User: What surface does this 63-residue minibinder cover on its target, the NEAT domain of iron-regulated surface determinant protein C from Staphylococcus aureus?

Target: ADSGTLNYEVYKYNTNDTSIANDYFNKPAKYIKKNGKLYVQITVNHSHWITGMSIEGHKENIISKNTAKDERTSEFEVSKLNGKIDGKIDVYIDEKVNGKPFKYDHHYNITYKFNGPTDVAG

Starting binder: NSLLEEEHFKFVIKLRRSGGRNARRQFRRFVRRLRRSFSDEDIDEVRRELKRTFPGMRSFFED

A model of the two together, with the target as the first chain:
Amino acid sequence: ADSGTLNYEVYKYNTNDTSIANDYFNKPAKYIKKNGKLYVQITVNHSHWITGMSIEGHKENIISKNTAKDERTSEFEVSKLNGKIDGKIDVYIDEKVNGKPFKYDHHYNITYKFNGPTDVAG
Amino acid sequence: NSLLEEEHFKFVIKLRRSGGRNARRQFRRFVRRLRRSFSDEDIDEVRRELKRTFPGMRSFFED
């Protein structure tokens, strides 16, 4: 099939250990094969905290937002649907916590572990 | 140092969720955990980042 669901997990960079970031990635993802290229579509929660994402050097292409749930879905071209692919996320939080300033502005390397169907990916 | 960044993020979110309650005790426990895997230099870097992230709580991140 040229589209379907895609199981995945987000690991700490270059490990097989689940990243704390994984909590912000809704499961499953979706995949699409079009024009000879592979794409994944990933939905994140806490969308206003996760201000940027890239997979394999490709910046997200935001395809939908659900403001009520604070979610967005982004599409990325990928080289494969099975195995590990490195990416980055940007986390920016600017709030008051108990009346005091809280500003968190960090950029993370992470590793996606995709477990797609074997009969689609080459 | 991506593993250190993971621990840092985890702690930041935990501290934020608690509203900063018992921040000094939370930080001391966090440092004890970090010492199992990270150098004093790495921990000092995290301390500096926490002071930037929570400027109203800088004294809580002292030894």
């Amino acid at each position: 099939a040229d589209s379907g669901t895609l199981n995945y997990e987000v690991y700490k960079y270059n490990t097989n250990d689940t990243s704390i970031a994984n909590d912000y990635f809704n499961k499953p993802a979706k995949y699409i094969k079009k024009n000879g290229k592979l794409y994944v579509q990933i939905t994140v929660n806490h969308s206003h905290w996760i201000t940027g994402m890239s997979i394999e050097g490709h910046k997200e292409n935001i395809i939908s937002k659900n403001t009520a749930k604070d979610e967005r879905t982004s599409e990325f071209e990928v080289s494969k649907l099975n195995g590990k692919i490195d990416g980055k996320i940007d986390v920016y939080i600017d709030e008051k916590v108990n009346g005091k300033p809280f500003k968190y502005d960090h950029h993370y390397n992470i590793t996606y572990k995709f477990n797609g169907p074997t009969d689609v990916a080459g | 140092n991506s593993l250190l960044e993971e621990e840092h993020f985890k702690f930041v979110i935990k501290l934020r969720r608690s509203g900063g309650r018992n921040a000094r005790r939370q930080f001391r426990r966090f440092v004890r955990r970090l010492r199992r895997s990270f150098s004093d230099e790495d921990i000092d870097e995290v301390r500096r980042e926490l002071k930037r992230t929570f400027p109203g709580m800088r004294s809580f991140f002292e030894d």

Expert: It covers strands bearing the target's aromatic Phe102, Tyr104, His106 and Tyr108, and reaches nearby Ile20, Tyr24 and Trp49. The binder's first helix makes most of the contacts, helped by its third helix and loops. All structures and binding effects described here are predictions, not measurements.

User: Does the G20L mutant represent an improvement in binding?

Expert: Yes, a large predicted improvement. The binder's Gly20, in the loop after the first helix, has no lasting target contact. Leucine rests against the target's Val97 and Lys100, and probably helps by burying nonpolar surface that glycine cannot cover. Binder His8 also gains contact with target Tyr104. This mutant becomes the working design, the basis for further replacements and comparisons.

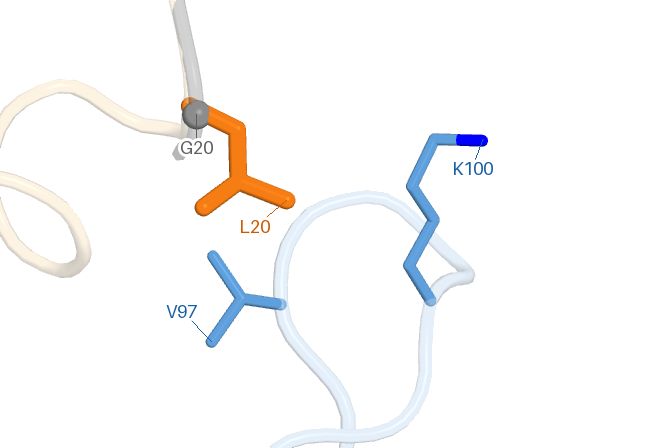
G20L beside target Val97 and Lys100, with the old side chain gray, the new one orange and target residues blue. Here and below, any dashes link polar atoms that lie close in one sampled model; the description keeps to bonds found in a majority of the models.

User: Does T53V disrupt the binder's association with the target?

Expert: Yes, predicted association weakens. In the binder's third helix, Thr53 lies against target Phe102 and forms a backbone-to-backbone hydrogen bond with target Lys103. Valine keeps both and adds target Tyr104, but the first helix loses contacts with the target's Trp49, Val91 and His106. Exchanging a hydroxyl for a methyl may change how the binder sits.

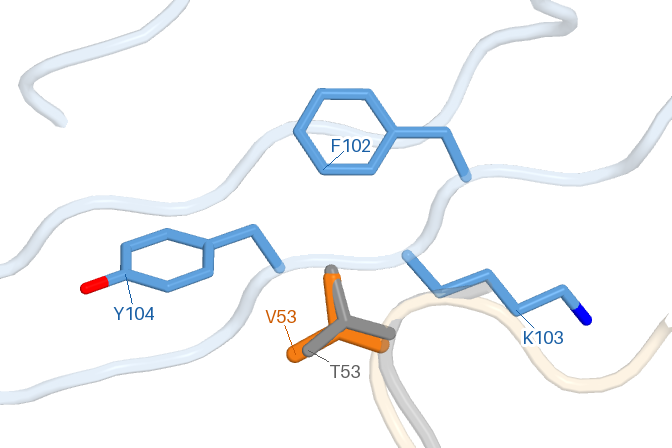
T53V with target Phe102, Lys103 and Tyr104.

User: Does E49Y improve binding, or is it a liability?

Expert: It's a predicted liability. Glu49, in the binder's third helix, touches and hydrogen-bonds to target His106. Tyrosine does the same and also reaches target Tyr104. However, binder Phe9 loses the target's Tyr24 and Tyr104 while gaining Ala21, so the new ring may disturb more useful aromatic packing.

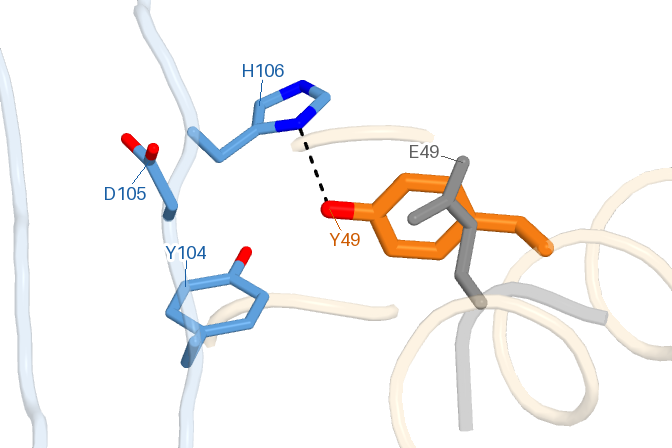
E49Y with target Tyr104, Asp105 and His106.

User: Is G19L an improvement?

Expert: No; predicted binding is about the same. The binder's loop residue Gly19 only grazes target Val97 and Asn98. Leucine hydrogen-bonds to that asparagine through its backbone, but its side chain finds no steady partner, which may explain why the extra bulk earns nothing.

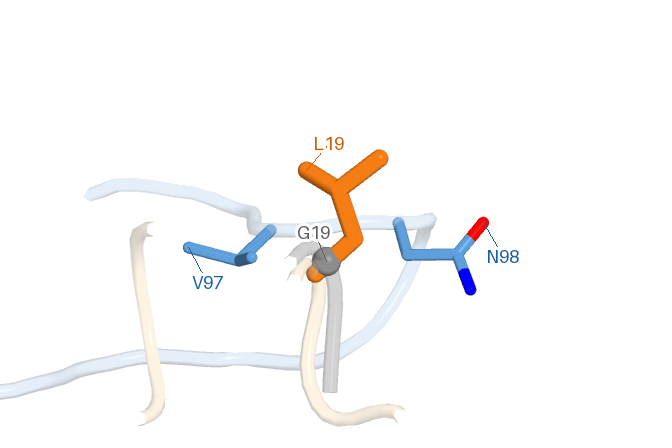
G19L with target Val97 and Asn98.

User: Does E6D disrupt association?

Expert: No, modelled association is essentially unaffected. Glu6, in the binder's first helix, touches the target's Lys12 and Ser19 and hydrogen-bonds to its Ser19 and Ile20 backbone. Aspartate preserves all of this, suggesting that a shorter carboxylate serves equally well. The working design keeps glutamate.

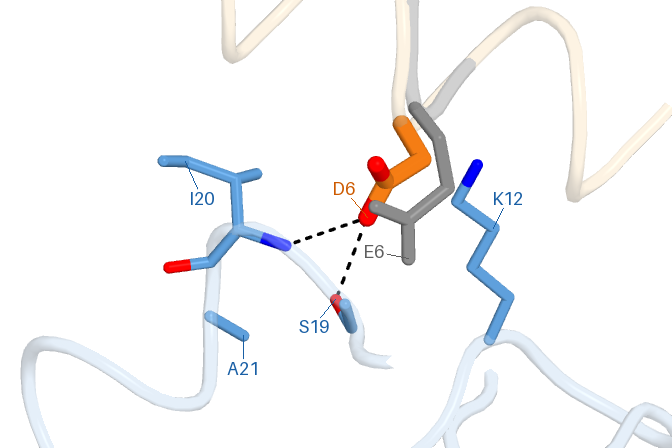
E6D with target Lys12, Ser19, Ile20 and Ala21.

User: Do E6S, H8N, T53I and F54V together help binding, or are they a liability?

Expert: They're a major predicted liability. In the binder's first helix, Ser6 loses the hydrogen bonds to target Ser19 and Ile20, and Asn8 gives up target Tyr104 and His106. Binder Ile53 meets target Tyr104 instead of Phe102 and Lys103, while the binder's loop residue Val54 retains target Phe102. The loss cannot be assigned to any one replacement.

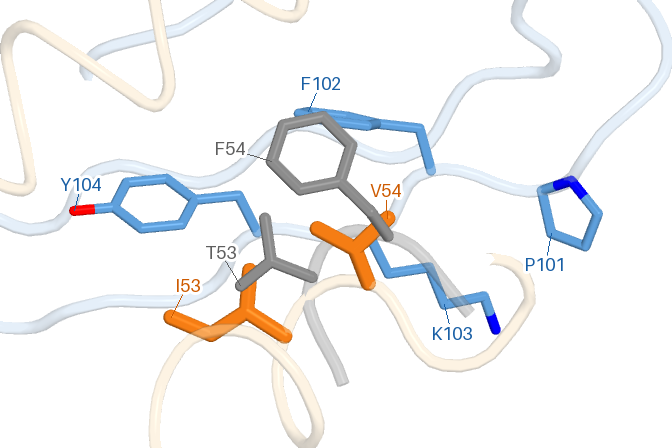
T53I and F54V with target Pro101, Phe102, Lys103 and Tyr104.

User: Does R17L represent an improvement?

Expert: No, a large predicted regression. Arg17, in the binder's first helix, only brushes target Tyr24, yet with leucine the binder cannot be placed reliably on the target. The contacts don't explain this result.

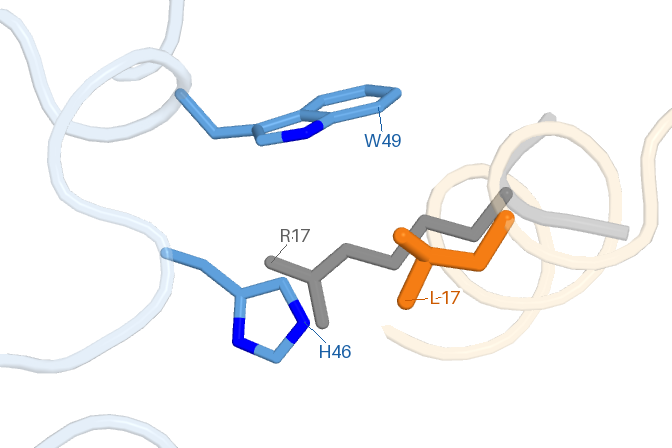
R17L with target His46 and Trp49, the old binder overlaid on the new pose.

User: Does combining H8N, F9M, E49T and T53E disrupt association?

Expert: Yes, predicted association suffers severely. The binder's Phe9 nestles among target Ile20, Tyr24, Val91, Tyr104 and Tyr108, whereas methionine reaches only Ile20, Ala21 and Tyr108. Binder Asn8 and Thr49 hardly reach the target, and Glu53 trades its backbone bond with target Lys103 for a hydrogen bond to His106. Losing the phenyl ring plausibly matters, though this mutant doesn't isolate it.

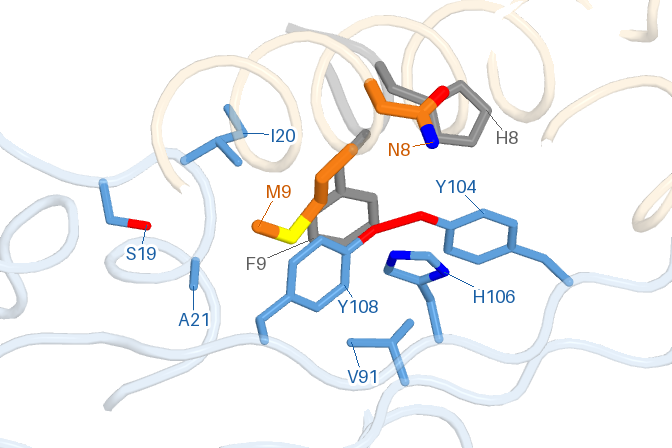
F9M and H8N with target residues including Ile20, Tyr104, His106 and Tyr108.

User: Is the combination of F9V, K10Y, V12W and L20I a benefit or a liability?

Expert: It's a severe predicted liability, with no dependable bound arrangement. In the working design, Lys10 only skims target Ile20, but binder Phe9, Val12 and Leu20 all pack against the target, Val12 meeting its Phe102 and Tyr104. Shrinking one packed side chain while enlarging another could spoil the fit, but the cause is unresolved.

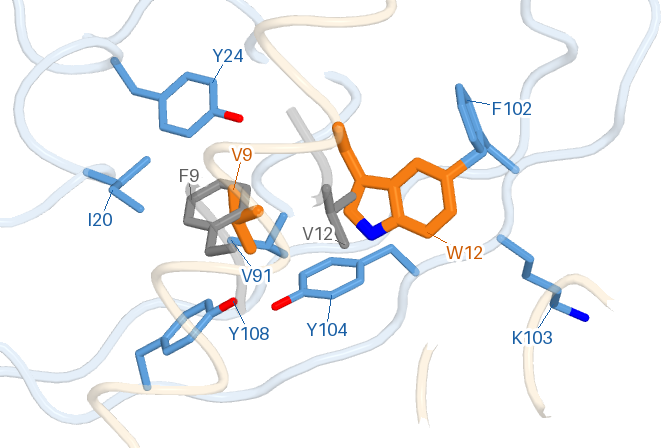
F9V and V12W with target residues including Ile20, Tyr24, Phe102 and Tyr104.

User: Does the mutant with E5N and R21K bind better?

Expert: No; computed binding is neither clearly better nor worse. In the binder's first helix, Asn5 leans on target Tyr108 just as glutamate does. At binder loop position 21, neither arginine nor lysine holds a target contact. The working design still carries only G20L.

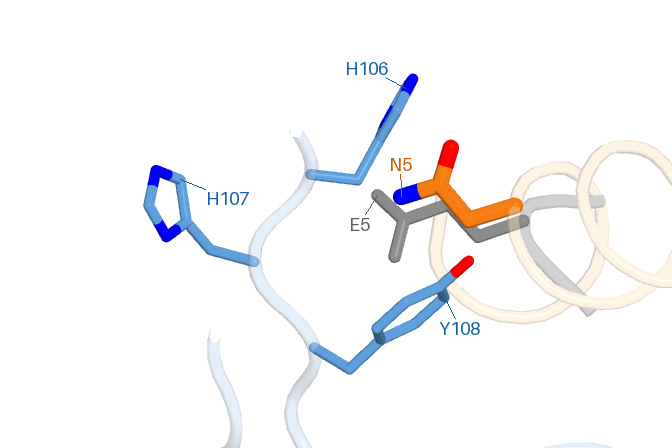
E5N with target His106, His107 and Tyr108.

User: Does T53F disrupt association?

Expert: Yes, it's predicted to be badly disrupted. Binder Phe53 touches target Tyr104 and Asp105, abandoning threonine's Phe102 contact and Lys103 backbone bond. The binder's Pro55 and Met57 also come away from target Pro101 and Lys100, respectively. The ring seems too bulky to let this segment lie along the target strand.

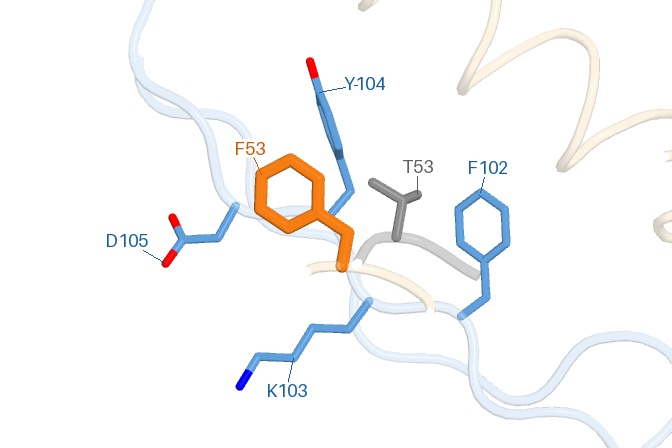
T53F with target Phe102, Lys103, Tyr104 and Asp105.

User: Do E6H, H8Q, V12M and I13F improve binding, or are they a liability?

Expert: They're a large predicted liability, and the binder's placement becomes uncertain. All lie in the first helix, where the original residues hydrogen-bond to target Ser19 and Ile20 and cover target Trp49, Phe102, Tyr104 and His106. Removing the carboxylate while reshaping that face may be too much, but the individual effects are unknown.

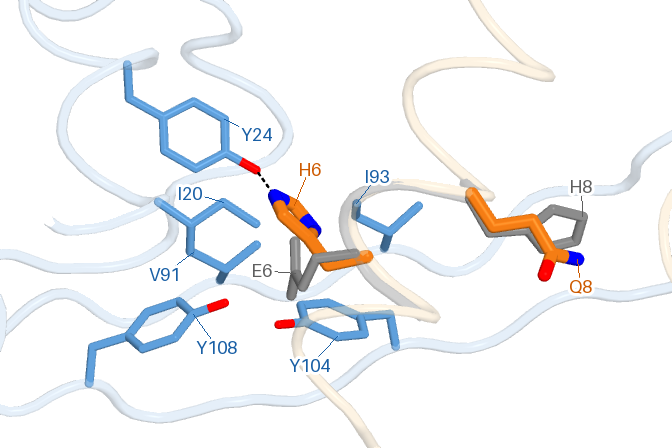
E6H and H8Q with target residues including Ile20, Tyr24 and Tyr104, the old binder overlaid on the new pose.

User: Do E5Q and E41S represent an improvement?

Expert: Yes, a predicted improvement. Binder Gln5 keeps glutamate's contact with target Tyr108 and adds a hydrogen bond to the target's His107 backbone; its amide can donate as well as accept such bonds. Binder Leu3 also picks up target Lys12. Position 41, in the third helix, has no stable target contact either way. Glutamine is thus the likelier contributor, though it isn't tested alone. Both replacements join the working design.

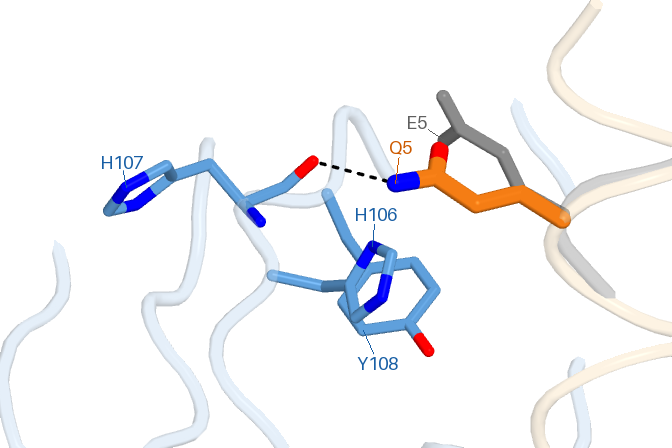
E5Q with target His106, His107 and Tyr108.

User: Do L3K, E6Q, V12W and I13W disrupt association?

Expert: Yes, expected association falls sharply, and no trustworthy pose emerges. In the working design's first helix, Leu3 and Glu6 meet target Lys12, while binder Val12 and Ile13 face the target's aromatic rings. The tryptophans may crowd that face, and the charge changes may suit the lysine poorly, but these possibilities can't be separated.

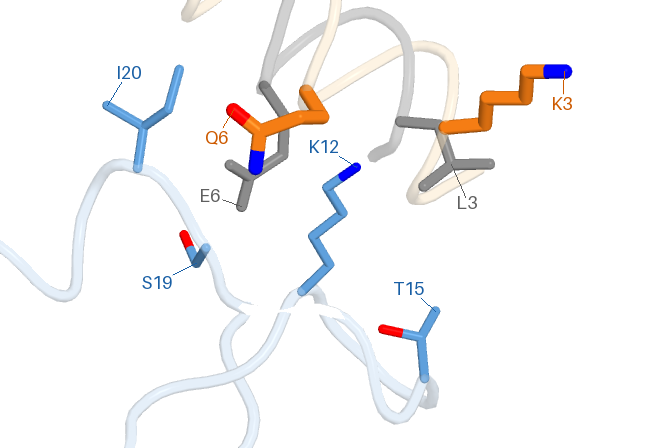
E6Q and L3K with target Lys12, Thr15, Ser19 and Ile20.

User: Do S2D, I13M, D44R and E62D improve binding, or are they a liability?

Expert: They improve predicted binding. At the start of the binder's first helix, Ser2 scarcely reaches target Tyr13; aspartate settles against it and hydrogen-bonds to target Asn109. Binder Met13 keeps isoleucine's contact with target Trp49, its flexible chain perhaps adapting well to the ring. Binder positions 44, in the third helix, and 62, in the tail, make no persistent target contact before or after. The new hydrogen bond is a plausible cause, but the credit belongs to the set, which enters the working design.

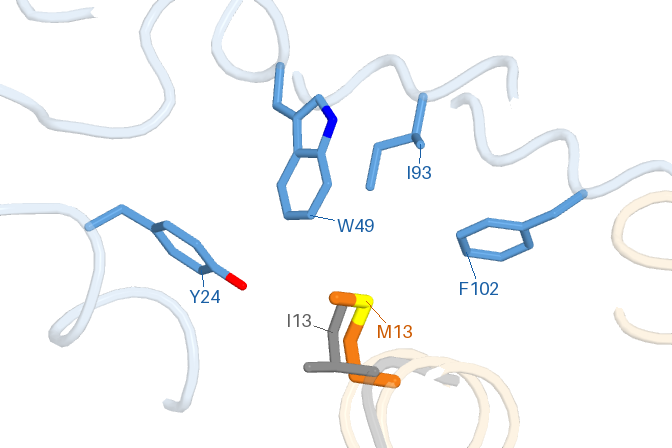
I13M with target Tyr24, Trp49, Ile93 and Phe102.

User: Is R58S an improvement?

Expert: No; predicted binding hardly changes. Neither arginine nor serine engages the target from this binder loop position. Binder Gln5 gains a hydrogen bond to target His106 without evident benefit, and the working design keeps arginine.

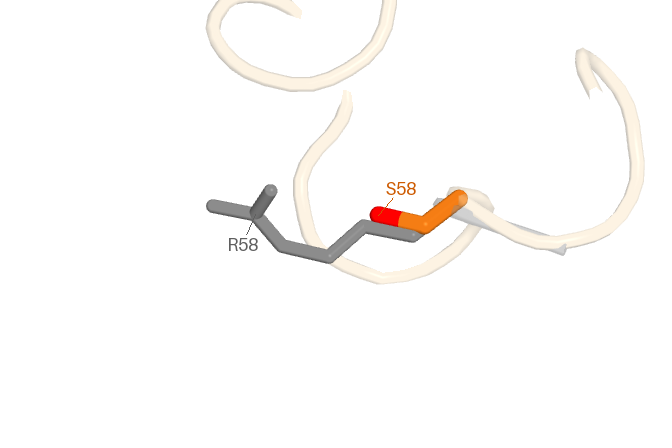
R58S, with no target residue near enough to be drawn.

User: Do V12F, G19F, E49P and P55L disrupt association?

Expert: Yes, modelled association is much weaker. Binder Phe12 adds target Ile93 and Lys103 to valine's contacts, Phe19 adds packing against target Asn98, and Pro49 still touches target His106. But binder Leu55 loses target Pro101, and binder Gln5, Phe9 and Arg16 lose target His107, Tyr108 and Val97, respectively. Added bulk may shift the binder, and proline may strain its third helix; neither explanation is isolated.

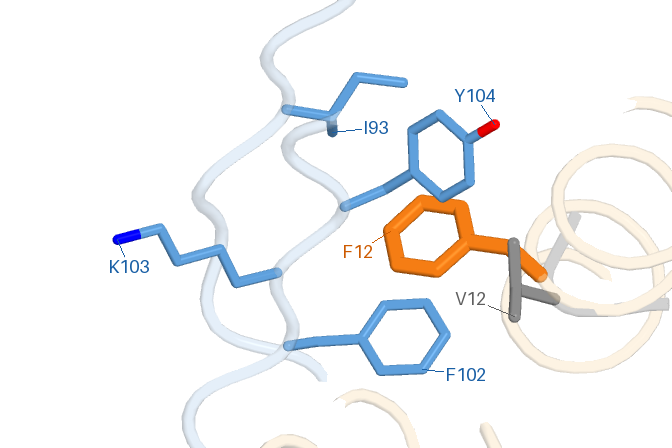
V12F with target Ile93, Phe102, Lys103 and Tyr104.

User: Which design comes out best overall?

Expert: The one carrying S2D, E5Q, I13M, G20L, E41S, D44R and E62D. Its interface is confidently modelled, and its predicted binding is far better than the starting binder's.

Final binder: NDLLQEEHFKFVMKLRRSGLRNARRQFRRFVRRLRRSFSDSDIREVRRELKRTFPGMRSFFDD

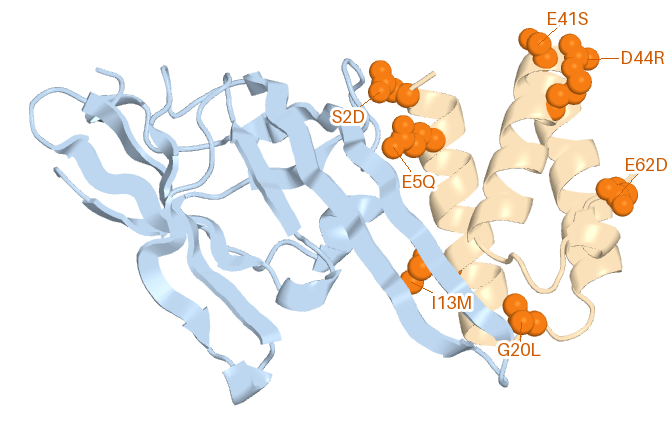
The final complex, with the target pale blue, the binder pale orange and side chains that differ from the start as orange spheres.

User: What does this target want from a binder?

Expert: The predictions favor leucine at binder position 20, covering target Val97 and Lys100, the clearest single gain. They also favor a closely fitted first helix: His8 against target Tyr104 and His106, aromatic Phe9 among the target's tyrosines, compact Val12 against target Phe102, and methionine or isoleucine at 13 against target Trp49. Binder Arg16 forms a salt bridge with target Glu95, though no mutant tests it.

Around that core, they favor hydrogen-bonding side chains: either acidic residue at binder position 6 and, on evidence from combined replacements, Asp2 and Gln5. In the third helix they prefer Glu49 to tyrosine, and Thr53, whose backbone pairs with target Lys103, to every alternative tried.

They argue against leucine at binder position 17 and against valine or, especially, phenylalanine at 53. Enlarging binder Val12 or removing the Phe9 ring also looks risky, although those replacements appear only in combinations. A new contact is not enough in itself: the favored mutants add contacts while preserving the existing ones.